The starting design was a helical minibinder of 64 residues, which set its second and third helices against a largely helical face of the target, an HD domain-containing protein. All structures and binding outcomes described here were computed, not measured.

Target sequence: MIKCREDVYALYKSLGAPSRLIDHVIHVGAVAEKLANELKEIGVTLDENLVCLGAACHDAGKIIYKNELDEPGSLHELAGEKLLLEHDVSPVVARFCRSHAQYERMETSYEELLVALADKLWKGKRVENLELEIIDLTANQIGKERWDLFDKLDTIFEDIAAEGDSRLASTMVTT

Starting binder: MSEEELEKVLEEVFEILYQGSSSGFEKYMKKNGLEKYAWQLFRKAKKLVREDRKKEKSKHGKFR

Binder residues S22, F25, E26, A38 and F42 gathered around the target's W147. Along the third helix, W39 lay against target L132 and F150, while R43, K46 and R50 formed salt bridges with an acidic strip comprising target D151, D154 and E158. Each step altered the best design so far, called the reference, and changes were carried forward only where stated.

Step 1, E26Y+F42G, replaced a glutamate touching target W147 and a phenylalanine lying against W147, F150 and D151. The predicted binding verdict: much worsened. No reliable pose emerged. Glycine removes the aromatic ring and tends to destabilize helices, a plausible cause, although the tyrosine may have contributed.

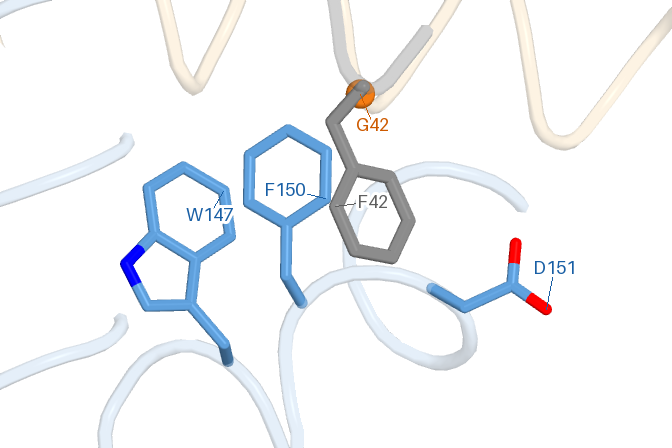
F42G overlaid on the reference pose, with the old side chain gray, the new residue orange and target W147, F150 and D151 blue. The close-ups each come from a single predicted structure, whose polar contacts are dashed; the text follows the consensus of the predictions, so the two can differ.

Step 2 was Y18P+S22T+A38G. Y18 had no stable target contact, whereas S22 and A38 touched target W147, the serine also hydrogen-bonding to its backbone. Grafting these changes onto the reference greatly loosened its modelled grip. The binder could not be placed with confidence, perhaps because proline disrupted the first helix.

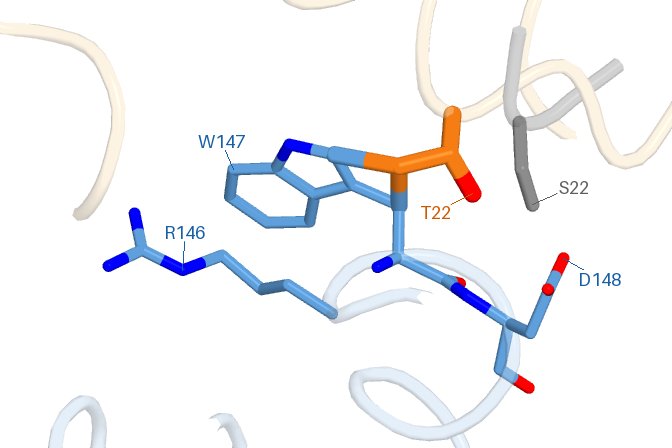
S22T beside target R146, W147 and D148.

Step 3, S22E+R43L, altered the same serine and an arginine that lay on target F150 and paired with D154 and E158. In short, binding was likely far worse. Docking became uncertain. The changes removed a positive charge and added a negative one, presumably a poor match for this acidic surface.

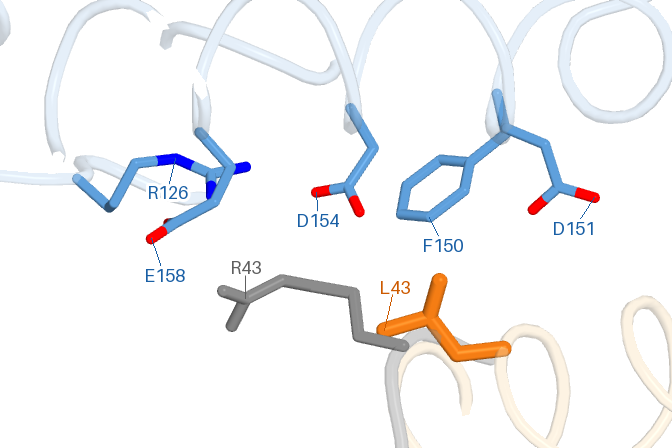
R43L with target R126, F150, D154 and E158.

Step 4, M29L+W39Y, replaced a second-helix methionine without a steady partner and the tryptophan touching target R126, E128, L132 and F150. With these changes, the computed interaction was essentially undisturbed. Y39 gave up R126 but hydrogen-bonded to target E131, while binder R50 lost its hydrogen bond to target T155. The gains and losses may have cancelled.

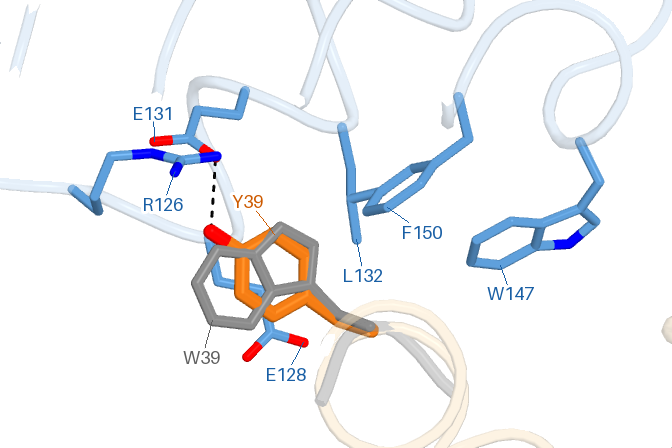
W39Y among target E128, E131, L132 and F150.

Step 5, S22Q+F25I, changed second-helix residues that both rested on target W147. The verdict on predicted binding was a steep decline. No dependable complex resulted. Glutamine may have been too long for the serine's place, or branched isoleucine a poor substitute for a flat ring.

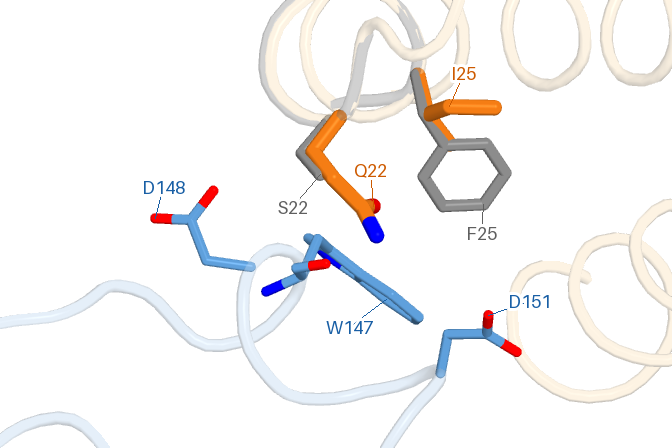
S22Q+F25I overlaid on the reference pose, near target W147, D148 and D151.

Step 6, E26D+A38G, trimmed side chains that met target W147 from the second and third helices. Adding the pair to the reference improved its predicted grip, and the variant became the new reference. D26 still lay against W147, G38 only grazed it, and binder W39 gained a hydrogen bond to target E131. The smaller residues may have let the helices settle differently, but neither could be credited alone. The tolerance of A38G here also pointed to its companions as the trouble in step 2.

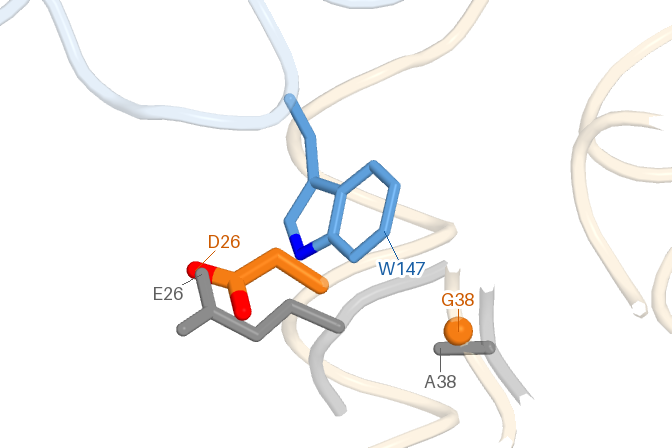
E26D+A38G around target W147.

Step 7, Q40K+R43M, replaced a glutamine that brushed target E128 and the arginine bridging to D154 and E158. Put briefly, much worse binding was expected. The binder found no convincing position. Methionine is long but uncharged, and a lysine at position 40 apparently could not make up for the missing salt bridges.

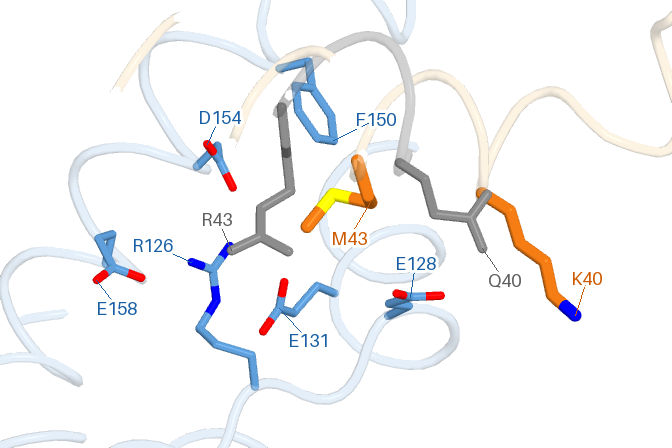
Q40K+R43M with target E128, F150, D154 and E158.

Step 8, G38R+R43I, changed that arginine again, along with the glycine at the edge of target W147. Owing to these changes, the modelled interaction was severely undermined. No trustworthy pose remained. Isoleucine cannot pair with carboxylates, and a bulky residue at position 38 may have crowded W147.

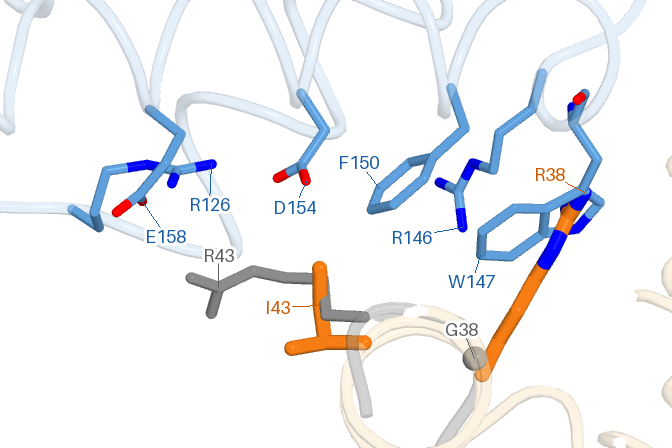
G38R+R43I overlaid on the reference pose, with target W147, F150, D154 and E158.

Step 9 was W39Y+K62P. W39 now hydrogen-bonded to target E131 besides touching R126, E128, L132 and F150, while K62, in a loop near the binder's end, had no lasting contact. The predicted binding verdict: improved, and both changes entered the reference. Y39 kept the tryptophan's partners except R126, and P62 made no steady contact. These contacts did not explain the gain, and W39Y had brought no net benefit in the different setting of step 4.

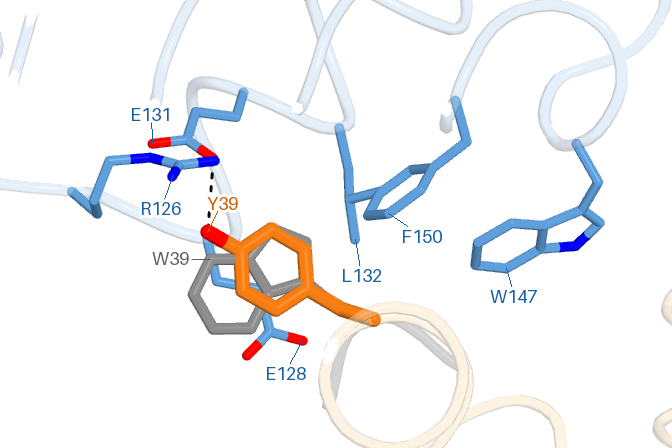
W39Y against target R126, E128, E131, L132 and F150.

Step 10 was L6F+S22T+R50K. L6, in the first helix, had no regular partner; S22 touched target W147 and by now hydrogen-bonded to D148; R50 engaged target D151 and T155. Grafting the set onto the reference left its computed grip about the same. T22 preserved the serine's contacts and K50 the salt bridge, probably because hydroxyl and charge were conserved. Position 50 lost its bond to T155, and binder K46 its links to target D154 and T155, at no evident net cost.

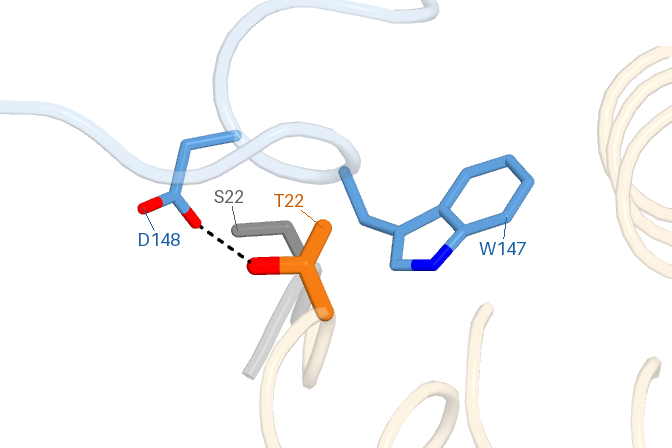
S22T next to target W147 and D148.

Step 11, F42D+K46S, replaced the ring lying on target W147, F150 and D151 and the lysine linked to D151, D154 and T155. The short version was that binding likely became far worse. The pose was unresolved. Placing a carboxylate beside D151 while removing a neighbouring positive charge probably added repulsion to the loss of hydrophobic packing.

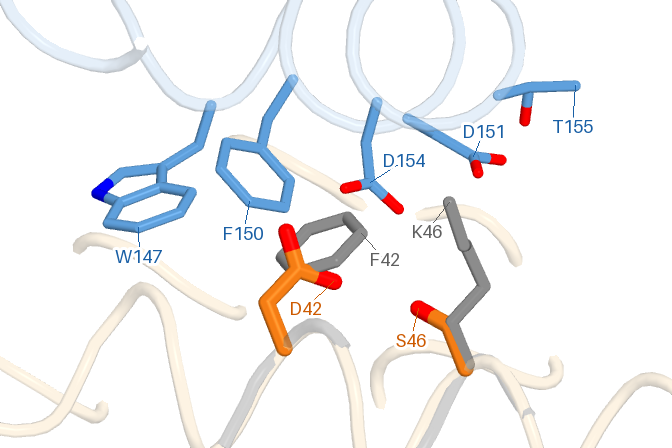
F42D+K46S overlaid on the reference pose, with target W147, F150, D151 and D154.

Step 12, Y39H+K46I, altered the same lysine and the tyrosine that sat on target L132 and F150 and bonded to E131. As a result, the predicted interaction was badly weakened. No clear binding mode was found. Isoleucine offered the acidic strip no charge, and the smaller histidine may have filled the tyrosine's site poorly.

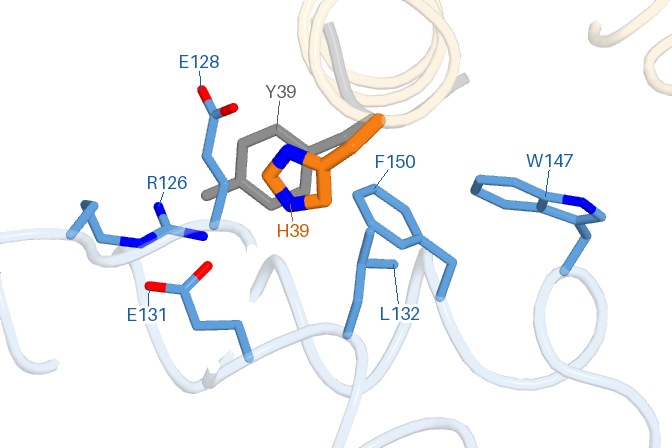
Y39H among target E128, E131, L132 and F150.

Step 13, Q40K+F42I, changed the glutamine skimming target E128 and the phenylalanine spanning W147 and F150. The verdict for modelled binding was much worse. The binder lacked a credible placement, suggesting that position 42 needed more than hydrophobicity. However, Q40K had also been present in step 7 and could not be cleared.

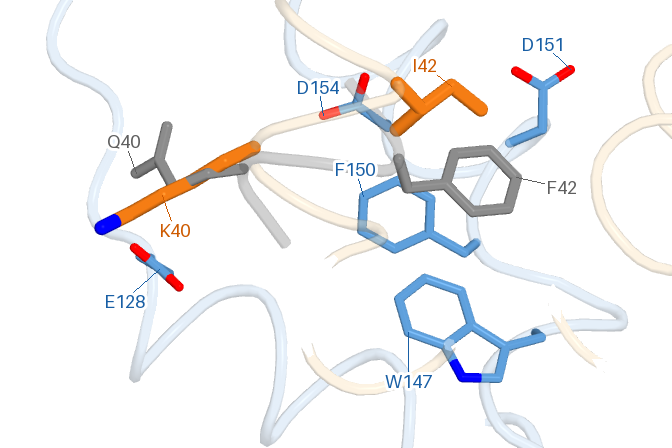
Q40K+F42I with target E128, W147, F150 and D151.

Step 14, K36E+Y39F, replaced a third-helix lysine in glancing contact with target E128 and the tyrosine hydrogen-bonded to E131. Introducing both into the reference sharply loosened its predicted grip. F39 still lay on E128, L132 and F150 but lost E131, and E36 had no stable contact. The missing hydroxyl may have mattered, although the original tryptophan had docked without that bond; reversing a charge near E128 was another possible cause.

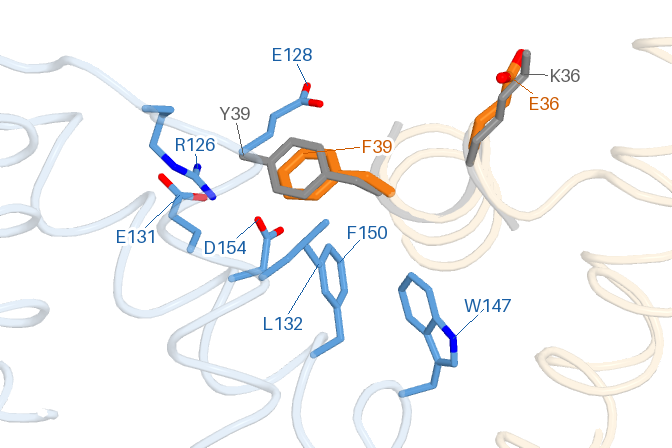
K36E+Y39F near target E128, E131, L132 and F150.

Step 15, F25D+F42I+K46H, changed both phenylalanines against target W147 and the lysine paired with D151 and D154. In brief, far poorer binding was predicted. No pose could be trusted. Loss of aromatic packing and of a dependable positive charge could each have contributed.

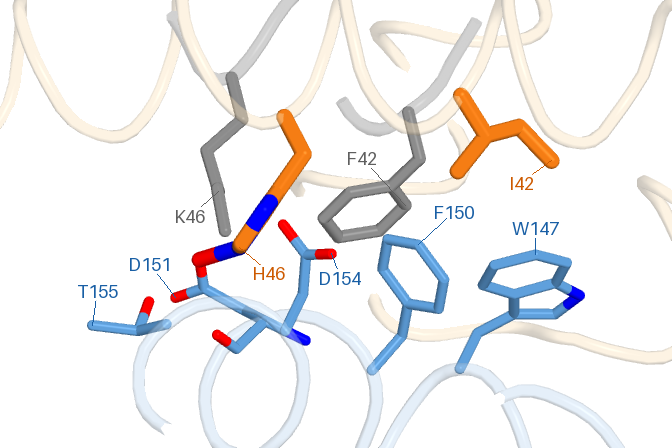
F42I+K46H with target W147, F150, D151 and D154.

Step 16 was M29L+Q40H+K44A. Neither M29 nor the third helix's K44 had a persistent target contact, and Q40 only just reached target E128. Due to these changes, the computed interaction was reinforced, and all were retained. L29 now rested on target W147 and H40 hydrogen-bonded to E128, while A44 remained unengaged. Either new contact might explain the gain, though L29 had not steadily reached W147 in step 4, so its role seemed to depend on its surroundings.

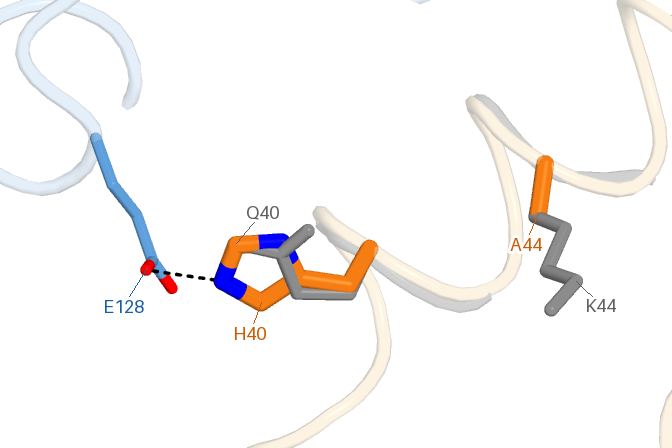
Q40H+K44A with target E128.

The step 16 design was the best overall. It carried E26D+M29L+A38G+W39Y+Q40H+K44A+K62P, had a confidently modelled interface and was predicted to bind far better than the starting design.

Final binder: MSEEELEKVLEEVFEILYQGSSSGFDKYLKKNGLEKYGYHLFRAAKKLVREDRKKEKSKHGPFR

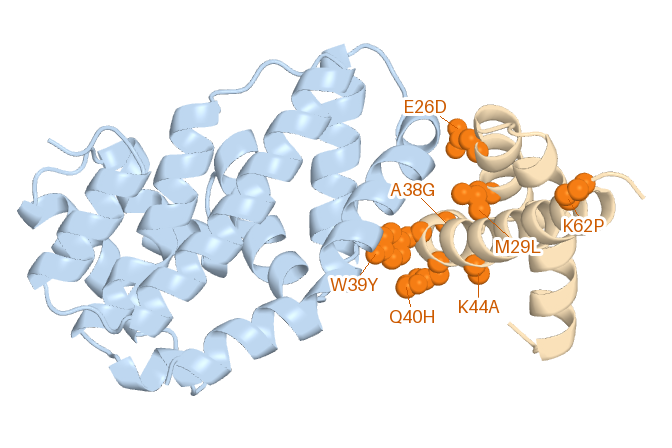
The final complex, with the target pale blue, the binder pale orange and side chains that differ from the start as orange spheres.

Overall, the predictions favored a binder that enclosed target W147 with aromatic F25 and F42, supported by L29, a small hydroxyl residue at position 22 and compact residues at 26 and 38. At position 39 they favored a ring able to cover target L132 and F150 while donating a hydrogen bond to E131, with H40 bonding to target E128 nearby. Long, positive side chains at 43 and 46 suited target D151 and D154, and position 50 accepted arginine or lysine. Because changes always came in groups, the things to avoid were inferred: losing the rings at 25 or 42, removing the charge at 43 or 46, histidine or phenylalanine at 39, long side chains at 22 or 38, lysine at 40, an acid at 36, and proline within the first helix.